Side-chain replacements in a minibinder against a Bacillales JAMM protein

The target is a Bacillales protein annotated as proteasome lid subunit RPN8/RPN11, containing a Jab1/MPN metalloenzyme (JAMM) motif. The site comprises a helix bearing charged and nonpolar side chains, hydrophobic strand residues and the surrounding loops. All structures and binding effects described here are computed predictions, not measurements.

Target sequence: MGDAGRHNPLTGALDLTFDQHVFKTMIQHCLESRPLEACGLLSGKNDQGATTIFPMINILQKPDRFEMDPKQIREVLQHIKSKSNKLVGIYHSHPTAPPYPSKIDVAYANYPEVVYIIVSLMKPVPEVRCFRIVNHRIIPIQHRVM

Starting 64-residue minibinder: MEVPLDLEDMKRFIKELAKKDKTRARLLKKLYEEWVRTGDTESVRIFLTLFPSVHDYFMAFLAR

Computed backbone of the complex, before any changes:
């Protein structure tokens, strides 16, 4: 039996590792967007590493909802594909809520292979939590910054 | 639950979306054509995740 099947689907992304500059840029973007929700995309060569960050425009201009700019989305997804990379994560901030997916976050999760990163700014020190959302079930994912 | 995806439903929906939002309809059409070509729904599912307003409109379209 070769390497086929060695990637255990039950262990998908067990954790997510951020490059240090990616993590810092994500936090800064979220802080700069206050009081509005910030959002963005993370990519990498595999589903466990966030090595590139794409801060996105939130076209709704609201503190509790986000929707990304369609032209940016097209350009970013094309760029990720051209590098043979994967969309690894989708992040957004909660300026006044805990770092946990809302009902709205769960309702719109149609892509179970991606990690959802929530940056809460409710407390003075930003709190970051990561999740997969599969069939409306929230699965905590550990993260590291390297 | 993940949104149910059918090629004929999506084709008709894109025409309806274009009446309200030509920019997003054009993007979705390109992703739909990729789905037709490859059989892979990944790009359309990413699109619906990234555009909640379109997700809601599609669900309403399916329900009528």

Each step modifies the baseline, the best design so far. Residues belong to the binder unless assigned to the target.

Step 1. The computed result for Thr49Asp is weaker binding. In helix 3, Thr49 hydrogen-bonds to the backbone of target Asn110 and Tyr111 and rests against target Tyr116. The variant has no reliable placement, but aspartate plausibly suits this position poorly because it adds charge and lacks both the hydroxyl donor and the methyl group. Thr49 stays.

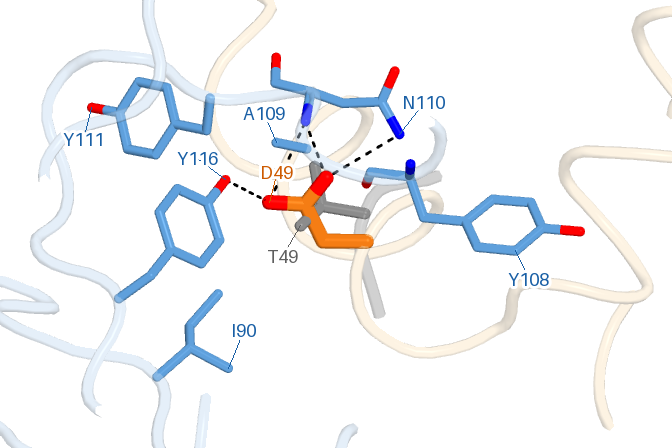
Thr49Asp, with the old side chain in gray, the new one in orange and target residues including Asn110, Tyr111 and Tyr116 in blue. Dashes in these pictures mark polar contacts in a single prediction; the text counts only contacts that most of the models share.

Step 2. Relative to the baseline, Phe51Val is predicted to bind far better. In the loop after helix 3, phenylalanine touches target Glu67, Asp69, Pro70 and Ile73, of which valine keeps Glu67 and Pro70. Although Thr23 leaves target Pro70, Phe47 now meets it, and new hydrogen bonds join Thr49 to the backbone of target Tyr108 and the Leu50 backbone to that of target Met68. The smaller side chain may let its neighbors seat more closely. Val51 is carried forward.

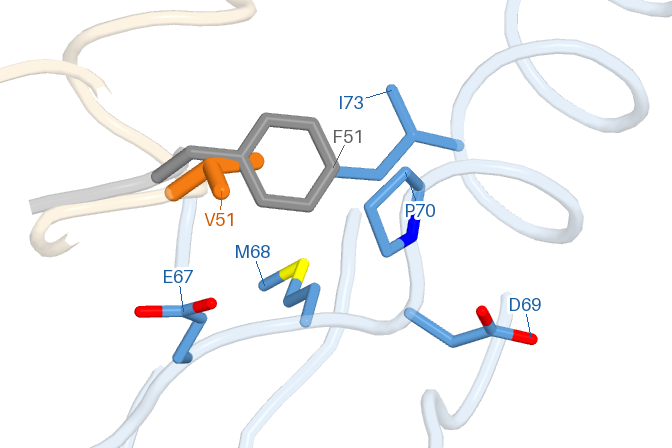
Phe51Val beside target Glu67, Met68, Asp69, Pro70 and Ile73.

Step 3. According to the prediction, Leu31Phe binds better than the baseline. Leu31, in helix 2, makes no persistent target contact, whereas phenylalanine reaches Ile73, Arg74 and Leu77 on the target helix. The added nonpolar packing apparently outweighs lost contacts at Glu2, Val3 and Arg24. Phe31 joins the baseline.

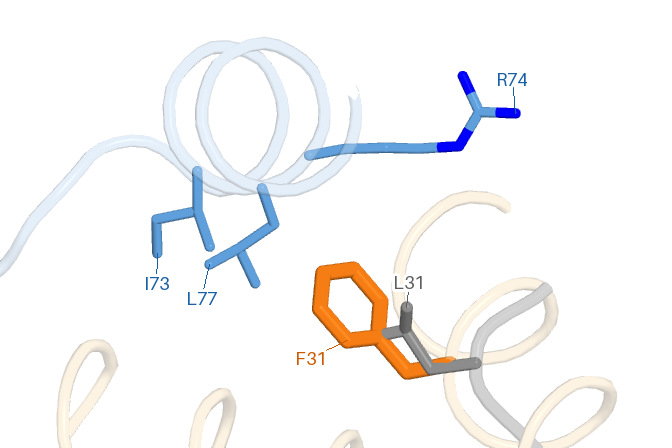
Leu31Phe beside target Ile73, Arg74 and Leu77.

Step 4. The Lys30Glu variant shows essentially unchanged predicted binding. Lys30, in helix 2, lies against the like-charged target Arg74. Glutamate forms a salt bridge with that arginine, which Leu27 now also touches. These favorable-looking contacts do not explain the neutral result, and the replacement is not adopted.

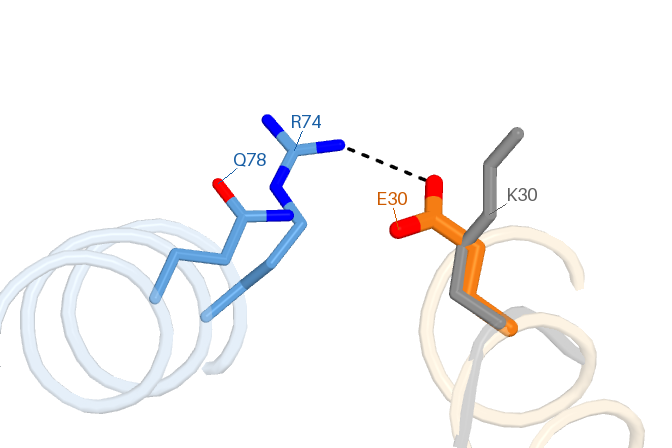
Lys30Glu beside target Arg74 and Gln78.

Step 5. With Val51Arg, modelled binding drops sharply. Valine sits against target Glu67 and Pro70, while the arginine variant cannot be placed with confidence. Together with the phenylalanine result, this suggests that bulk is unwelcome here, even with an opposite charge nearby. Val51 stays.

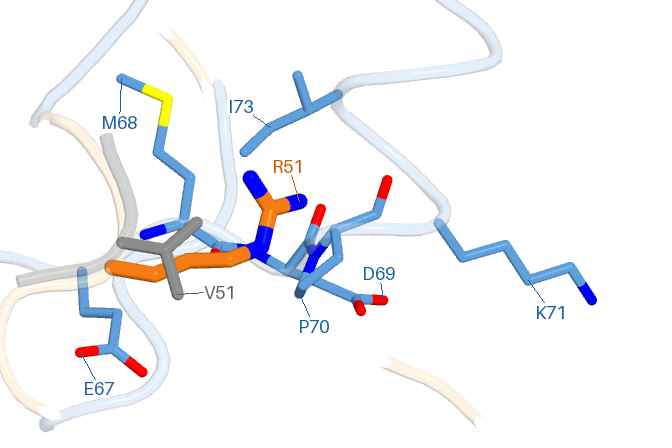
Val51Arg, with the designs superimposed, near target Glu67, Pro70 and Ile73.

Step 6. In brief, the prediction for Leu50Gln is much worse. Leu50, in helix 3, nestles among target Leu41, Met68, Ile73 and Ile90. No dependable arrangement emerges with glutamine, probably because burying a polar amide in this hydrophobic pocket is costly. Leu50 is retained.

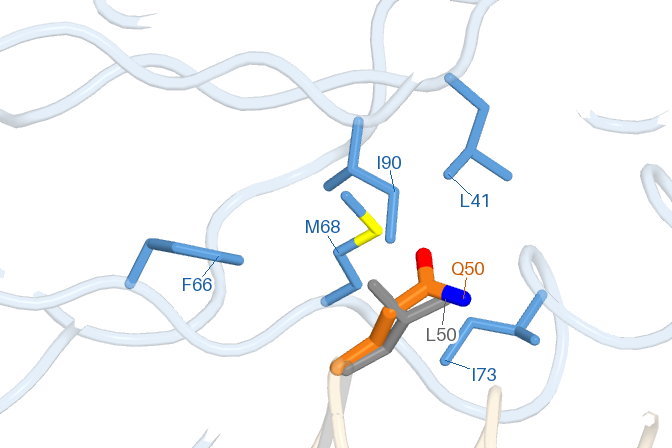
Leu50Gln with target Leu41, Phe66, Met68, Ile73 and Ile90.

Step 7. For Glu2Gln, computed binding is about the same. Near the N-terminus, Glu2 only grazes target Asn135 and His136, and glutamine leans on target Pro112 instead. This peripheral charge seems to matter little, and the baseline keeps Glu2.

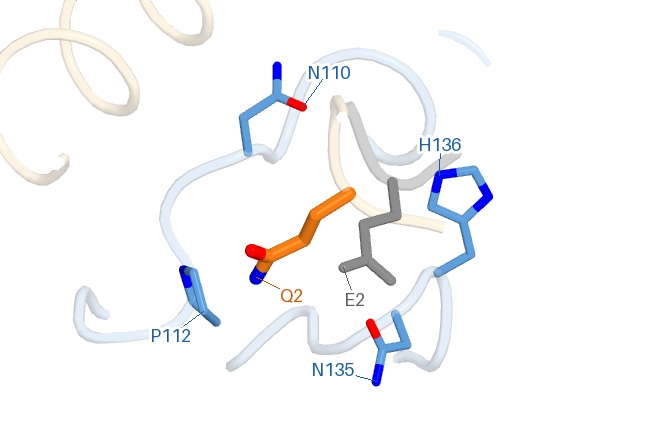
Glu2Gln near target Pro112, Asn135 and His136.

Step 8. Compared with the baseline, Glu34Lys is expected to bind far worse. Glu34, in helix 2, forms a salt bridge with target Lys81. Lysine finds no lasting partner, and the binder sits differently on the target, suggesting that the charge pair helps position it. Glu34 stays.

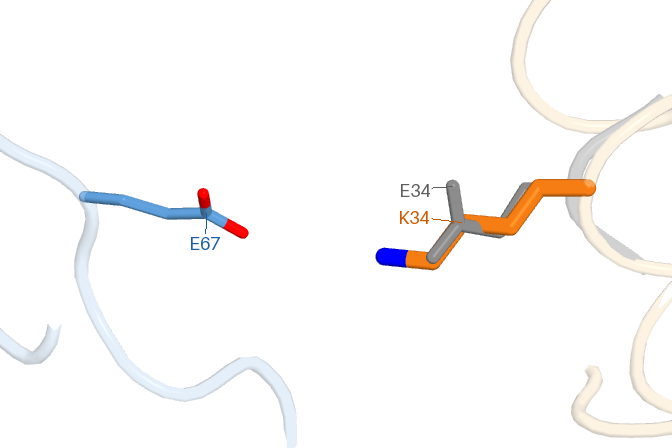
Glu34Lys, with the designs superimposed and target Glu67 shown.

Step 9. The prediction has Pro52Val binding much worse than the baseline. Pro52 begins helix 4 and contacts target Glu67 and Tyr108. The variant's placement is uncertain, but proline's constrained backbone may shape this junction in a way valine cannot. Pro52 is retained.

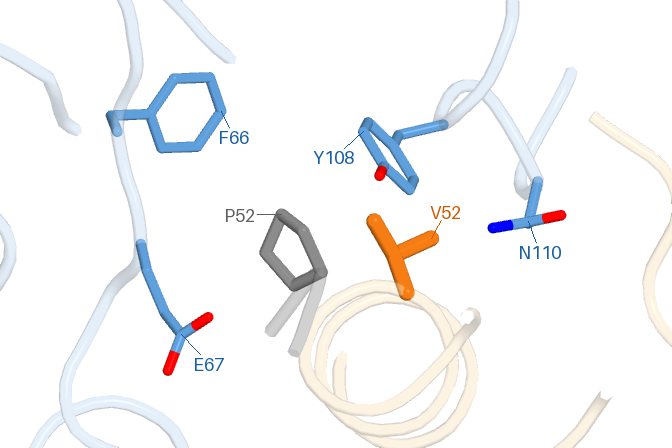
Pro52Val, with the designs superimposed, near target Glu67 and Tyr108.

Step 10. The Arg24Ser/Leu27Met/Phe31Tyr variant shows poorer predicted binding. Along helix 2, Ser24 loses the salt bridge to target Glu67, Met27 keeps target Pro70 but trades target Lys71 for Arg74, and Tyr31 only brushes the patch that phenylalanine covers. Contacts gained at Glu2, Val3 and Thr23 apparently do not compensate. No replacement can be blamed individually, and none is kept.

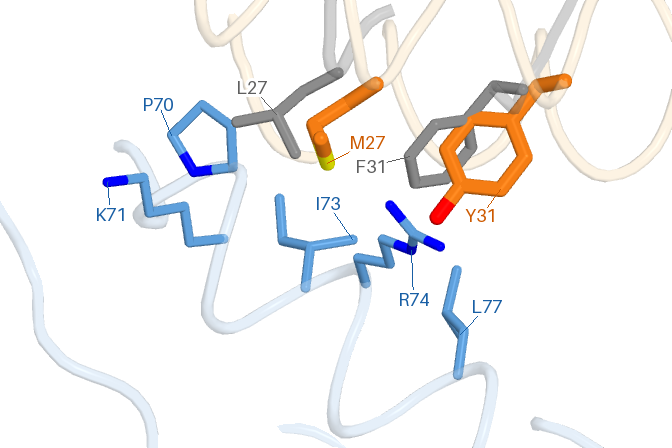
Leu27Met/Phe31Tyr beside target Pro70, Lys71, Ile73, Arg74 and Leu77.

Step 11. Given Val51Gln/His55Tyr/Asp56Glu, computed binding drops. Gln51 adds contact with target Ile73 and a hydrogen bond to the backbone of target Met68. In helix 4, Tyr55 and Glu56 preserve the contacts with target Tyr108, and Tyr55 also reaches target Asn110. However, Phe31 loses target Ile73, and Arg45 loses target Asn110 and Tyr111. The larger side chains may disturb neighboring packing, though their separate effects are unresolved. The baseline stands.

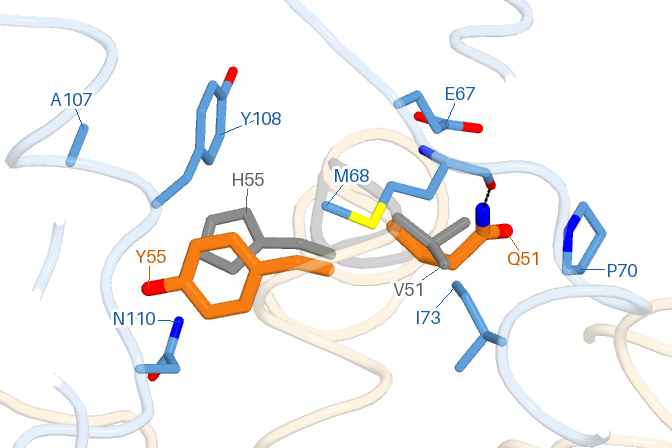
Val51Gln/His55Tyr near target Glu67, Met68, Tyr108 and Asn110.

Step 12. In a word, the prediction for Arg24Lys is neutral. Lysine preserves the salt bridge to target Glu67, while Leu48 gains contact with target Asn110. Either positive side chain appears to serve, and Arg24 remains.

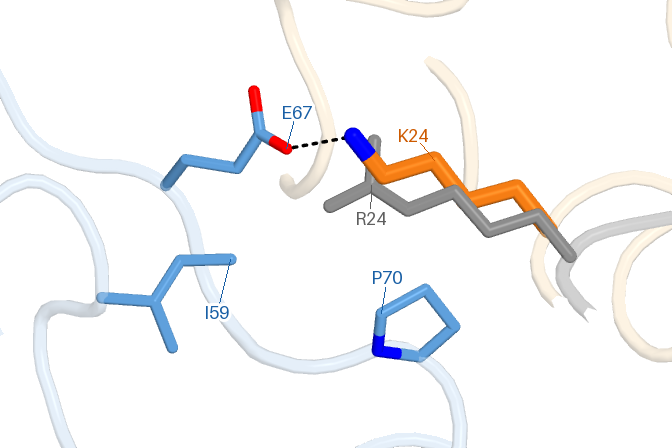
Arg24Lys near target Ile59, Glu67 and Pro70.

Step 13. The calculation for Arg24Lys/Glu42Ile/Leu48Asn gives far weaker binding. Lys24 again pairs with target Glu67. In helix 3, Ile42 touches target Tyr111 without glutamate's hydrogen bond, Arg45 loses that tyrosine, and Asn48, like leucine, makes only marginal contact. Since Arg24Lys alone is neutral, suspicion falls on the other replacements or the combination, but the contacts hardly explain so large a loss. The set is discarded.

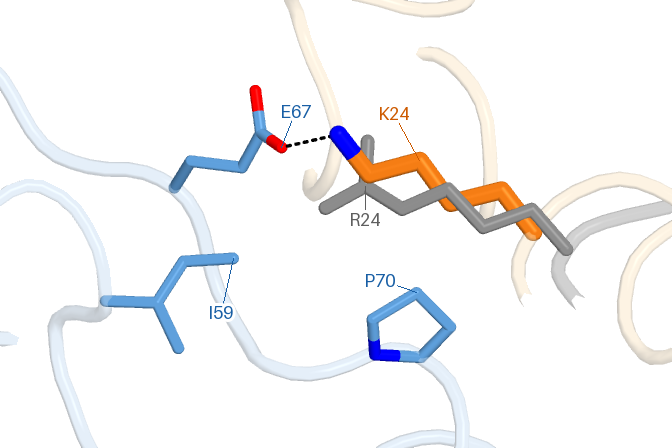
The Arg24Lys portion of this step, with target Ile59, Glu67 and Pro70.

Step 14. Relative to the baseline, Ser53Phe is predicted to bind worse. Ser53, in helix 4, hydrogen-bonds to target Glu67 through both backbone and side chain, and phenylalanine keeps only the backbone bond. The missing hydroxyl is a likely cause, although contacts also shift elsewhere, with Phe31 leaving target Ile73. Ser53 stays.

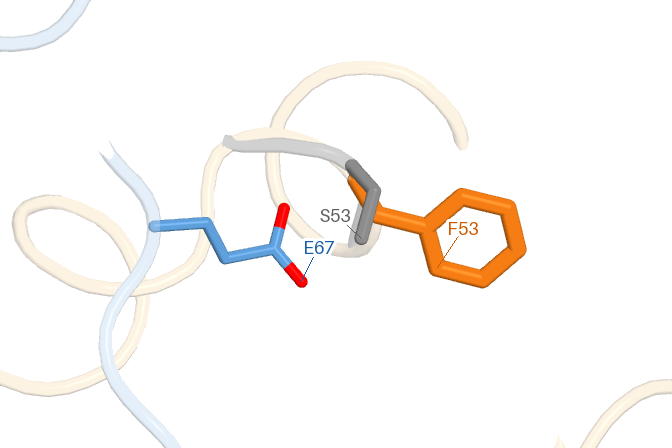
Ser53Phe beside target Glu67.

Step 15. According to the prediction, Leu27Phe/Leu50Glu/His55Leu binds far worse than the baseline. The original residues meet the target's helix, hydrophobic pocket and Tyr108, respectively, and the variant yields no trustworthy complex. A carboxylate in the pocket is a plausible cause, given the glutamine result, but is not tested alone. None is adopted.

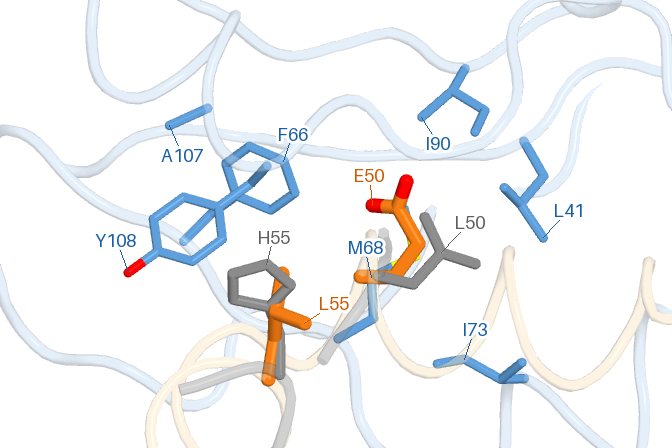
Leu50Glu/His55Leu with target Leu41, Met68, Ile73, Ile90 and Tyr108.

Step 16. The Val3Ile/Phe31Tyr/Leu50Met variant shows much poorer modelled binding. Val3 only skims target Asn110, whereas Phe31 and Leu50 fit against nonpolar target surfaces. The new contacts cannot be assigned reliably. Methionine's shape or tyrosine's hydroxyl may spoil the fit, but their effects cannot be separated. The baseline is unchanged.

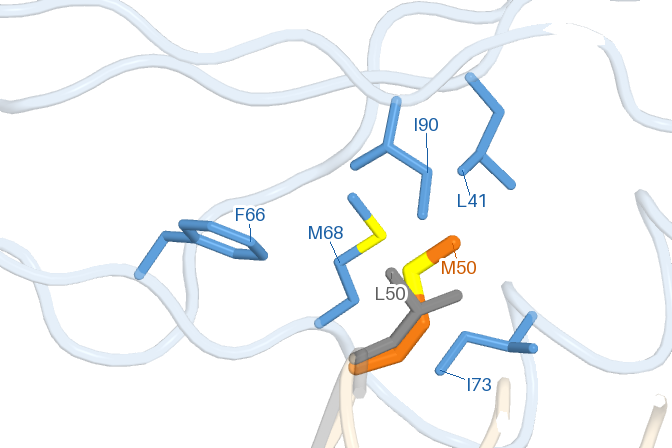
Leu50Met, with the designs superimposed, among target Leu41, Met68, Ile73 and Ile90.

Step 17. With Leu27Val/Lys30Glu/Glu42Ser, predicted binding rises. Val27 keeps target Pro70 and exchanges target Lys71 for Arg74, with which Glu30 forms a salt bridge. Ser42 touches target Tyr111 without the former hydrogen bond. Glu2, Val3 and Thr23 gain contacts, while Val51 leaves target Pro70. Because Lys30Glu alone is neutral, the benefit presumably involves the other replacements or their combination. All three are carried forward.

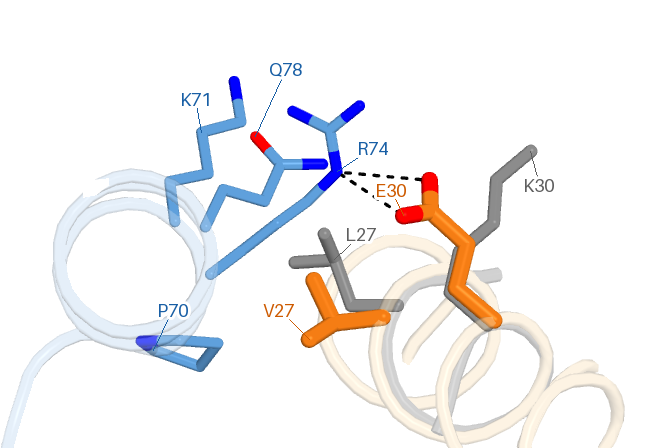
Leu27Val/Lys30Glu beside target Pro70, Lys71, Arg74 and Gln78.

Step 18. In a word, the prediction for Ile46Phe is worse. Ile46, in helix 3, contacts target Leu77, Leu87 and Tyr111. Phenylalanine adds target Val114, but Thr49 loses its hydrogen bond to the backbone of target Tyr111, suggesting that the ring crowds this region. Ile46 stays.

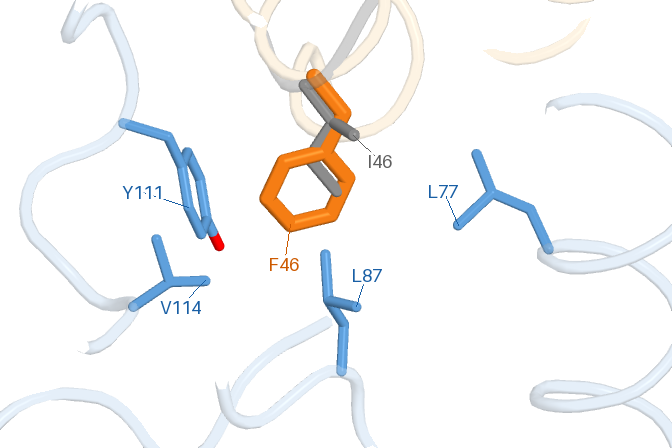
Ile46Phe among target Leu77, Leu87, Tyr111 and Val114.

The best design of the series carries Leu27Val/Lys30Glu/Leu31Phe/Glu42Ser/Phe51Val. It is predicted to bind far better than the start, with a confidently modelled interface.

Final sequence: MEVPLDLEDMKRFIKELAKKDKTRARVLKEFYEEWVRTGDTSSVRIFLTLVPSVHDYFMAFLAR

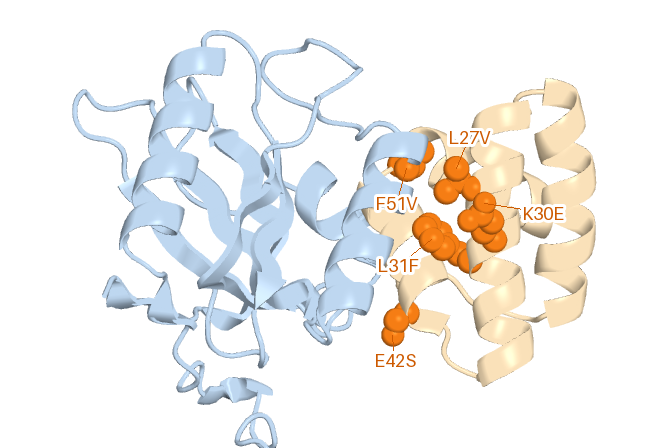
The final complex, with the target in pale blue, the binder in pale orange and side chains differing from the start as orange spheres.

The predictions favor a closely fitted nonpolar center: Leu50 in the pocket of target Leu41, Met68, Ile73 and Ile90, supported by Ile46, a compact Val51, a rigid Pro52 and Phe31 against the target helix. Around it, they favor hydroxyls at Thr49 and Ser53, for the target's backbone and Glu67 respectively, and an acidic Glu34 opposite target Lys81. Position 24 accepts arginine or lysine, position 2 accepts glutamate or glutamine, and Val27, Glu30 and Ser42 are supported only as a set. The predictions disfavor polarity at position 50, aspartate at 49, valine at 52, charge reversal at 34 and bulky side chains at 46, 51 or 53, even where the larger residue touches more of the target.